Biochemist: This site on an archaeal NUDIX domain-containing protein mixes exposed hydrophobic side chains with acidic and basic ones. How does a 66-residue minibinder cover the greasy parts while accommodating the charges?

The target sequence: MSAGEGSLSIKENKRISFIFVGIAEKEEEFLLVRRAEEVLRSAHNKWELPGGKLKFGETPEETVEREFLEETGYQVEAMKLLPRPFVHTWRYPTVLQHTVLLCYRCKLMKTKPVRQAVDERVNEVRWVSRTELKNIELLPGVRYFICLASNFKDRD

The starting binder: MGYFDDYTVEELEQVKQRVLRENEESKEEYLRQKSGEELEEARQEFAEDREAIEEGFNLAIEELRQ

Folding the sequences together gives this model.
């Protein structure tokens, strides 16, 4: 079923993706990662929340927990999905990716990393204060989720 | 059937329902913290959010069927 020029909604140059990220907070700082991106220059060297694409065989929580450990070395438990998604469209050279981002509030299980981060795509891991967030470049959605989490805390 | 096909439509549907349930629970908790116009505006915004999540999953599931 090829309907016409510009492709069908999800088949040709379009892809649907779900990204699950997590917010871990310690002493009023948030754990962020800075990712190397060789293909999409607009995303290169920008800070993002740890997380990744929904993966075959995992729940969203398991995806966040695994990605957090791989990217940062910290062990977290994904506790509560934040009440709003963030939707963003990325234009790669051959693919238009429609991404639905969902964010979990995470509980930090240890105050220190339990191992070294092992994800080659991550250049840096850093605890970032709210004041410092204004001075670094963030991927779309990062500031949105941090703000959302701040407006939706302390009921536990 | 196969390894990749074993992430079946049914399994992705289960993830979809899990996420929608969690979203609804979080939405209800958030809304309990609001009142007046702020509550009404949040309710309207959240309806759109659910639709976006559902549509994303439905498109992904259709892709698996092909």
């Amino acid at each position: 079923m090829s309907a016409g020029e510009g492709s069908l909604s999800i088949k040709e140059n379009k892809r649907i993706s779900f990204i699950f990220v997590g917010i871990a907070e310690k002493e009023e700082e948030f754990l962020l990662v800075r990712r190397a991106e060789e293909v999409l220059r607009s995303a290169h060297n920008k800070w993002e929340l740890p997380g990744g694409k929904l993966k075959f065989g995992e729940t969203p929580e398991e995806t966040v927990e695994r990605e957090f450990l791989e990217e940062t070395g910290y062990q977290v438990e994904a506790m509560k999905l934040l009440p709003r998604p963030f939707v963003h469209t990325w234009r790669y050279p051959t693919v238009l990716q429609h991404t639905v981002l969902l964010c979990y509030r995470c509980k930090l299980m240890k105050t220190k990393p339990v191992r070294q981060a092992v994800d080659e795509r991550v250049n840096e891991v850093r605890w970032v204060s709210r004041t410092e967030l204004k001075n670094i470049e963030l991927l779309p959605g990062v500031r949105y989720f941090i703000c959302l989490a701040s407006n939706f805390k302390d009921r536990d | 059937m196969g390894y990749f096909d074993d992430y079946t439509v049914e399994e992705l549907e289960q993830v979809k329902q899990r996420v929608l349930r969690e979203n609804e629970e979080s939405k209800e908790e958030y809304l309990r913290q609001k009142s007046g116009e702020e509550l009404e505006e949040a309710r309207q915004e959240f309806a759109e959010d659910r639709e976006a999540i559902e549509e994303g999953f439905n498109l992904a599931i259709e892709e698996l069927r092909q």

Structural biologist: It lays two helices and a loop across them. Every structure and outcome here is computed, with no experimental confirmation. Each round is compared with the template, meaning the best design so far.

Biochemist: Binder Tyr7, in that loop, rests against target Phe56. Would you call Tyr7Phe a stronger or weaker binder?

Structural biologist: Much stronger, by prediction, and it becomes the template. Phe7 keeps Phe56 and adds target Leu54 and Lys55, while binder Ser26 gains target Phe152. Shedding the hydroxyl probably lets the ring settle against nonpolar atoms in the target's loop.

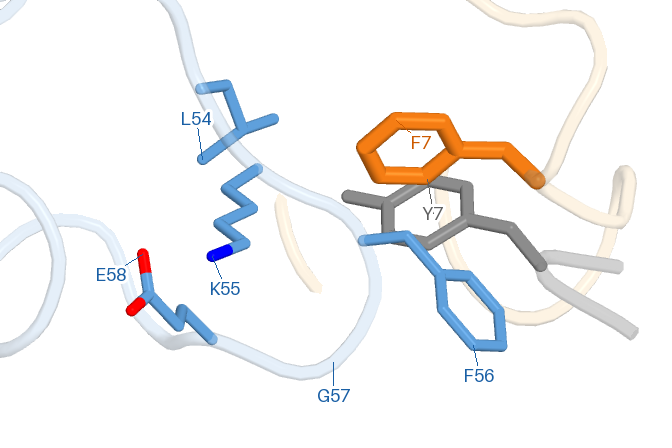
Tyr7Phe, with the old side chain gray, the new one orange, and target residues including Leu54, Lys55 and Phe56 blue. Here and below, any dashes link polar atoms that lie close in one sampled model; the description keeps to bonds found in a majority of the models.

Biochemist: Its neighbor Asp6 also touches target Phe56. Does Asp6Gly weaken binding?

Structural biologist: No, predicted binding is about unchanged, and the template stays. Glycine only grazes Phe56, so the aspartate's contact seems to contribute little.

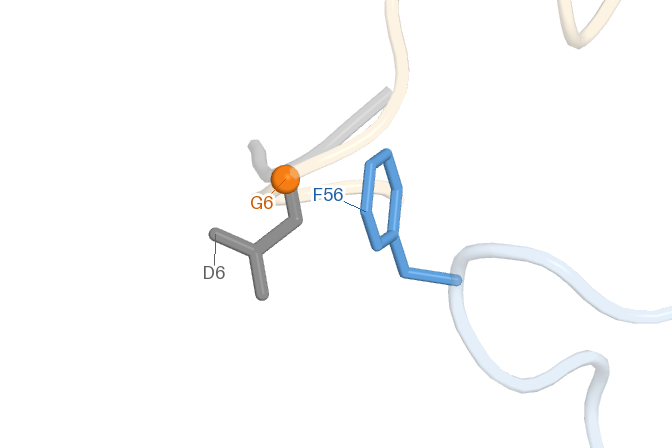
Asp6Gly beside target Phe56.

Biochemist: Val15, in the binder's first helix, sits against target Leu54 and Pro60. Gain, loss or no change from Val15Trp?

Structural biologist: A large predicted loss. The binder can't be placed reliably, so its new contacts are unknown. An indole is probably too big for a space that suits valine.

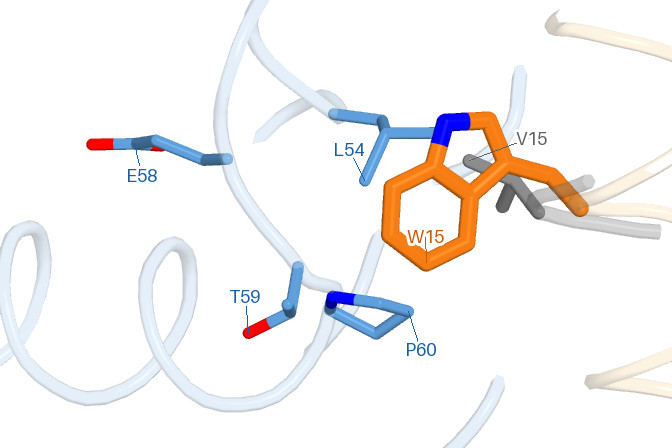
Val15Trp with target Leu54, Thr59 and Pro60.

Biochemist: Phe57, in the second helix, meets target Phe18. Is the Phe57Asn variant tighter or looser than the template?

Structural biologist: Far looser in the prediction, with no dependable placement. A small polar amide presumably can't cover Phe18 as another aromatic ring does.

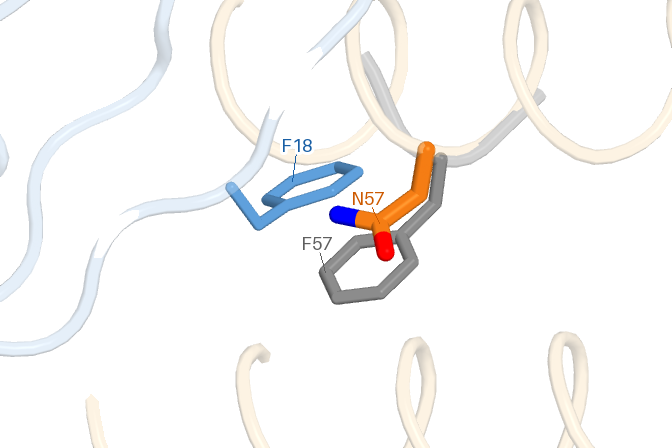
Phe57Asn laid onto the earlier design's pose, beside target Phe18.

Biochemist: Binder Glu29, in the first helix, pairs with target Lys80 and touches Phe152 and Arg155. Glu45, in the second, pairs with target Arg84. Do Glu29Tyr and Glu45Ala together leave the target more firmly bound?

Structural biologist: No, much less firmly, as modelled, and the binding geometry is uncertain. Removing the acidic partners of those basic residues is a plausible cause, but neither replacement can be blamed individually.

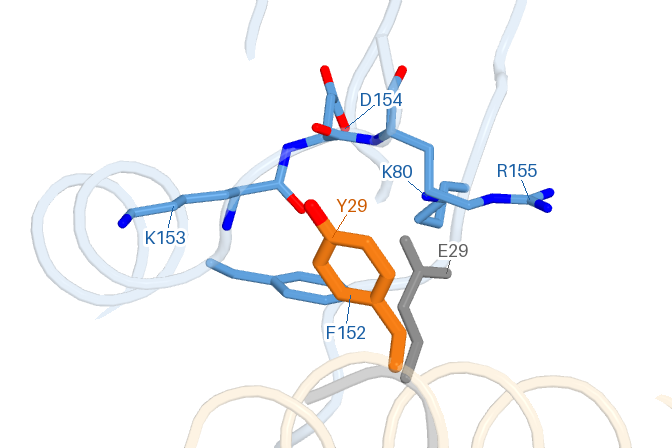
Glu29Tyr laid onto the earlier design's pose, near target Lys80, Phe152 and Arg155.

Biochemist: Arg18, in the first helix, lies against target Thr59 and forms a salt bridge with Glu61. Would Arg18Tyr make a stronger or weaker binder?

Structural biologist: Far weaker, the prediction says, without settling on an arrangement. Tyrosine offers bulk but no positive charge, which is probably what Glu61 favors.

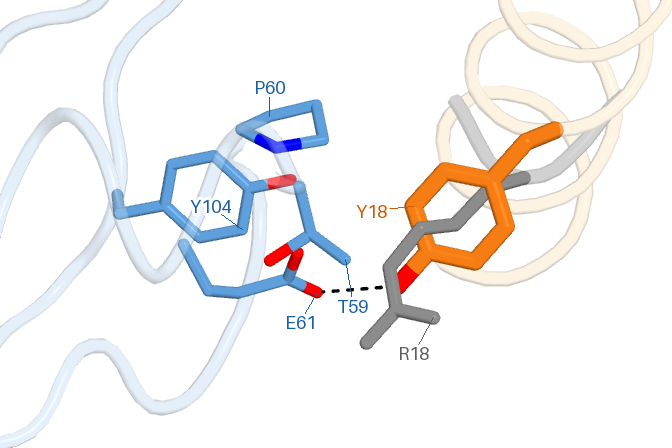
Arg18Tyr with target Thr59, Pro60 and Glu61.

Biochemist: Back to the binder's Asp6, against target Phe56. Does Asp6Trp make a weaker binder?

Structural biologist: Yes, it is predicted to be weaker. Despite its size, tryptophan hardly reaches Phe56, and binder Tyr3 loses contact with target Ser17. Since glycine is tolerated, the likely trouble is added bulk disturbing the loop.

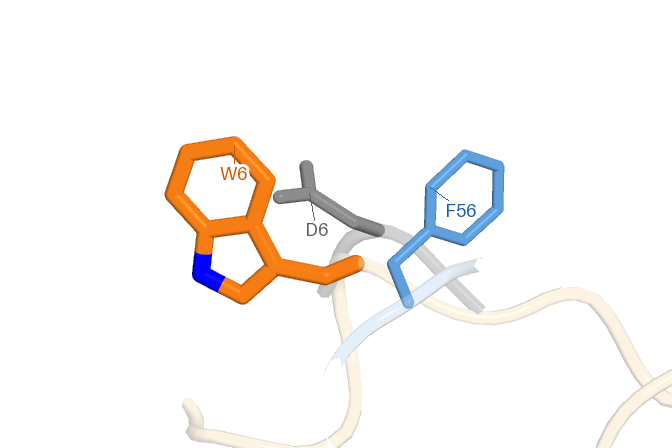
Asp6Trp beside target Phe56.

Biochemist: Glu22, in the first helix, touches target Leu81 and Tyr104, hydrogen-bonds to that tyrosine, and lies near target Glu61. Gain, loss or no change from Glu22Gln?

Structural biologist: A predicted gain, so Gln22 joins Phe7 in the template. It keeps those contacts and adds a hydrogen bond to Glu61. The amide has nearly the acid's shape, and apparently turns repulsion between like charges into attraction.

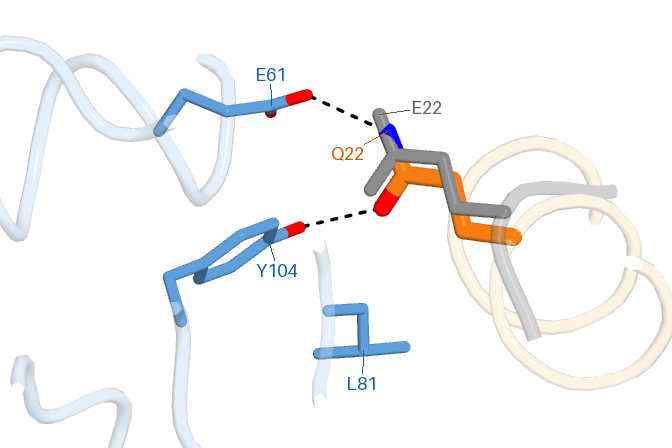
Glu22Gln with target Glu61, Leu81 and Tyr104.

Biochemist: Gln33, ending that helix, touches target Phe152 and Lys153 and hydrogen-bonds to the Lys153 backbone. Is Gln33Met tighter or looser?

Structural biologist: Looser, as computed. Methionine finds no lasting contact, and binder Glu45 trades its backbone hydrogen bond to target Arg84 for simple packing. Glutamine's amide probably anchors the helix end in a way a thioether can't.

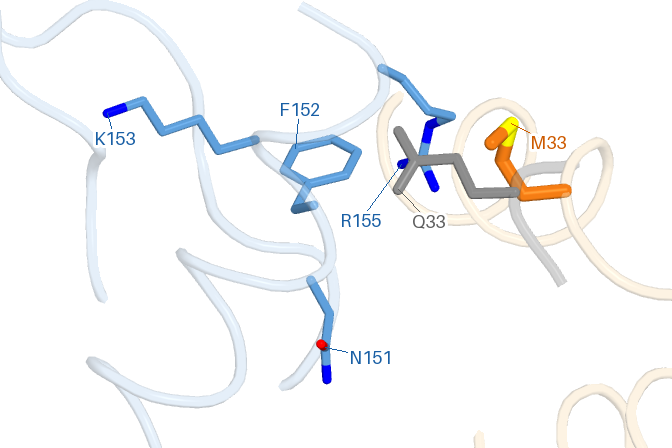
Gln33Met near target Phe152 and Lys153.

Biochemist: Binder Arg18 still touches target Thr59 and pairs with Glu61. I'm curious whether Arg18Leu holds the target more firmly.

Structural biologist: No, far less firmly by prediction, with no trustworthy placement. Both an aromatic and an aliphatic replacement fare badly here, strengthening the inference that the salt bridge matters.

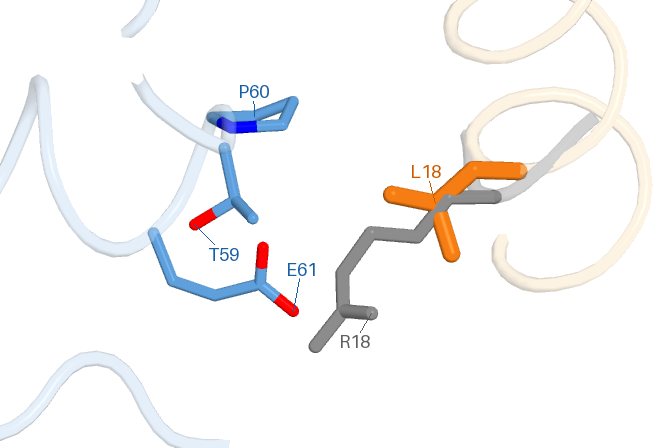
Arg18Leu with target Thr59, Pro60 and Glu61.

Biochemist: Binder Gln22 hydrogen-bonds to target Glu61 and Tyr104 while leaning on Leu81. Stronger or weaker with Gln22Ile?

Structural biologist: Much weaker is the prediction, and the complex is poorly defined. Glutamate and glutamine both hydrogen-bond to Tyr104, which isoleucine can't do. Its branched shape may also fit badly.

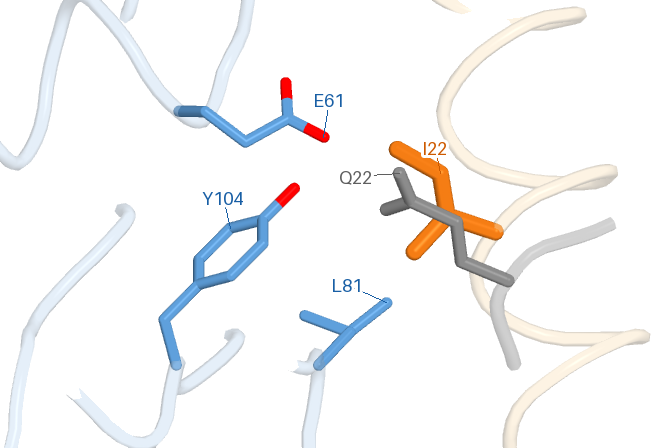
Gln22Ile with target Glu61, Leu81 and Tyr104.

Biochemist: Binder Asp6 contacts target Phe56, and Ala52, in the second helix, just brushes target Val100. Gain, loss or no change from Asp6Gly with Ala52Ile?

Structural biologist: A computed gain, and both enter the template. Gly6 only skims Phe56, and Ile52 lightly touches target Pro85 and Val87. Binder Tyr3 loses a hydrogen bond to the target's Leu54 backbone, and binder Val19 loses target Leu102, so the contacts don't explain the gain. Asp6Gly alone is neutral on an earlier template, which hints at Ile52, but no round isolates it.

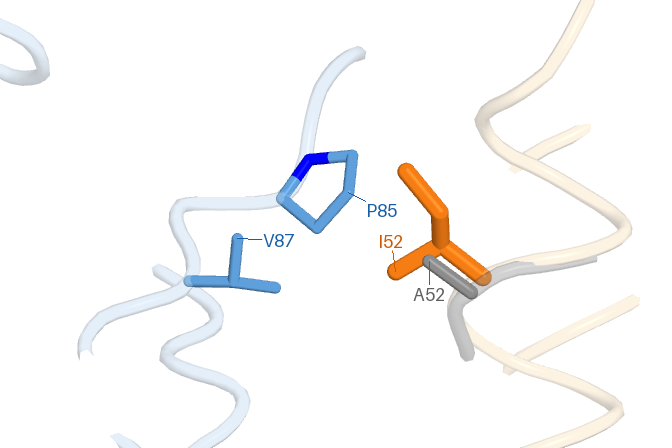
Ala52Ile near target Pro85 and Val87.

Biochemist: Next along that helix, Ile53 nestles against target Pro85 and Leu102. Is Ile53Leu tighter or looser?

Structural biologist: Neither; predicted affinity roughly matches the template, which keeps isoleucine. Leucine reaches the same partners, and binder Val19 regains Leu102. Either hydrophobic shape seems to serve.

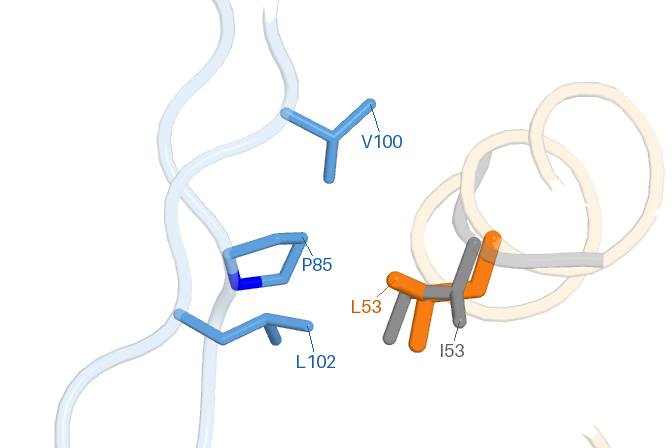
Ile53Leu with target Pro85, Val100 and Leu102.

Biochemist: A helical turn away, binder Asp49 forms a salt bridge with target Arg84 and touches Pro85. Does Asp49Met leave the target more firmly bound?

Structural biologist: No, much less firmly, as modelled. Methionine keeps Pro85 but loses the salt bridge, although binder Glu45 now pairs with Arg84. Farther off, binder Tyr30 loses target Asn151, and binder Gln33 loses target Phe152 and Lys153. I infer that an acid at position 49 helps seat both helices, and that Glu45 can't substitute.

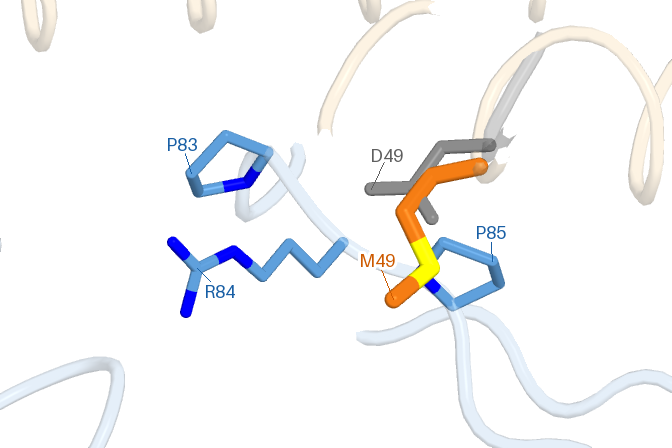
Asp49Met with target Pro83, Arg84 and Pro85.

Biochemist: Binder Gln22 hydrogen-bonds to target Glu61 and Tyr104, while binder Gln33 holds target Phe152 and Lys153. Do Gln22Glu and Gln33Arg together weaken binding?

Structural biologist: Yes, predicted binding is far weaker. Glu22 again puts negative charge beside Glu61. Arg33 keeps the hydrogen bond to the Lys153 backbone but loses the packing, binder Tyr30 and Lys34 let go of target Asn151, and binder Glu45 rearranges against target Arg84. Renewed repulsion fits the earlier round at position 22, though each replacement's share is unknown.

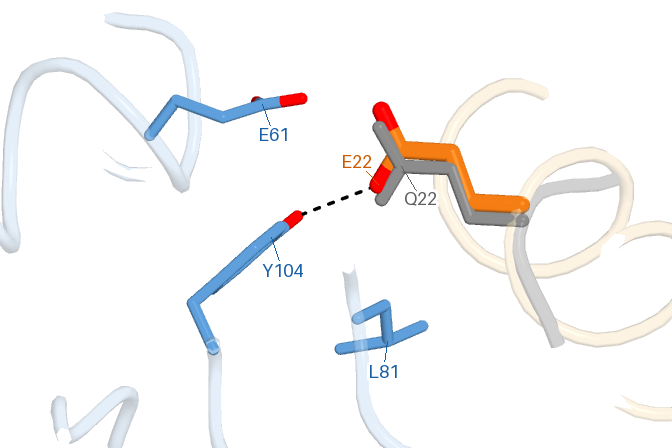
Gln22Glu with target Glu61, Leu81 and Tyr104.

Biochemist: Phe46, in the second helix, lies on target Pro83 and Arg84. Would you call Phe46Tyr stronger or weaker?

Structural biologist: Weaker, by prediction. Tyrosine keeps both partners, and binder Glu45 gains a salt bridge to Arg84, but binder Tyr30, Gln33 and Lys34 lose contacts around target Asn151 and Phe152. Accommodating the hydroxyl may nudge that end of the binder away.

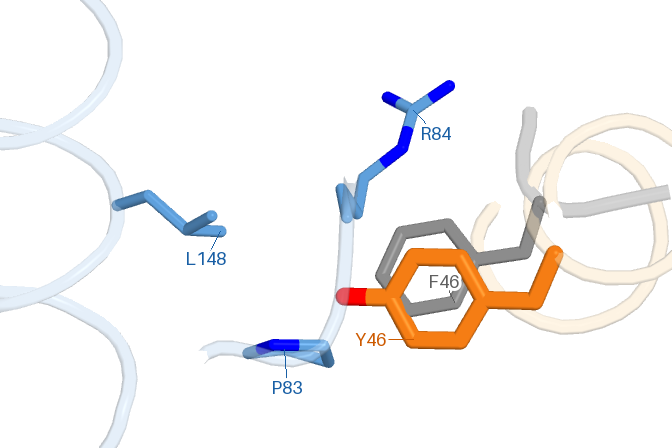
Phe46Tyr with target Pro83, Arg84 and Leu148.

Biochemist: Which design comes out best overall?

Structural biologist: The one carrying Asp6Gly, Tyr7Phe, Glu22Gln and Ala52Ile. It is predicted to bind far better than the starting design, with a confidently modelled interface.

Its sequence: MGYFDGFTVEELEQVKQRVLRQNEESKEEYLRQKSGEELEEARQEFAEDREIIEEGFNLAIEELRQ

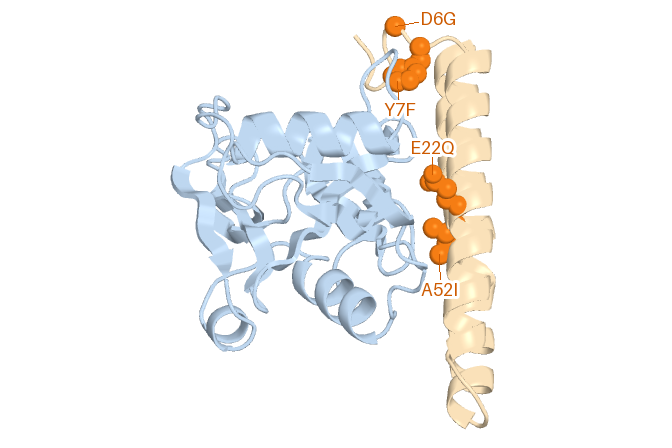
The whole final complex, with the target pale blue, the binder pale orange, and side chains that differ from the start as orange spheres.

Biochemist: So what does this target want from a binder?

Structural biologist: The predictions favor hydrophobic side chains of the proper size. On the binder, that means phenylalanine at 7 against the target's Leu54 to Phe56 loop, at 46 against Pro83 and Arg84, and at 57 against Phe18. Compact valine suits position 15, and isoleucine or leucine suits 53. Gly6 and Ile52 are favored as a pair, for unclear reasons.

They also favor matched polar partners: binder Arg18 and neutral Gln22 at target Glu61, binder Asp49 at target Arg84, and binder Gln33 at the target's Lys153 backbone. They disfavor tryptophan at 6 or 15, a ring hydroxyl at 7 or 46, a small polar residue at 57, an acid at 22, replacing Glu29 and Glu45 together, and trading those salt bridges or hydrogen bonds for hydrophobic bulk.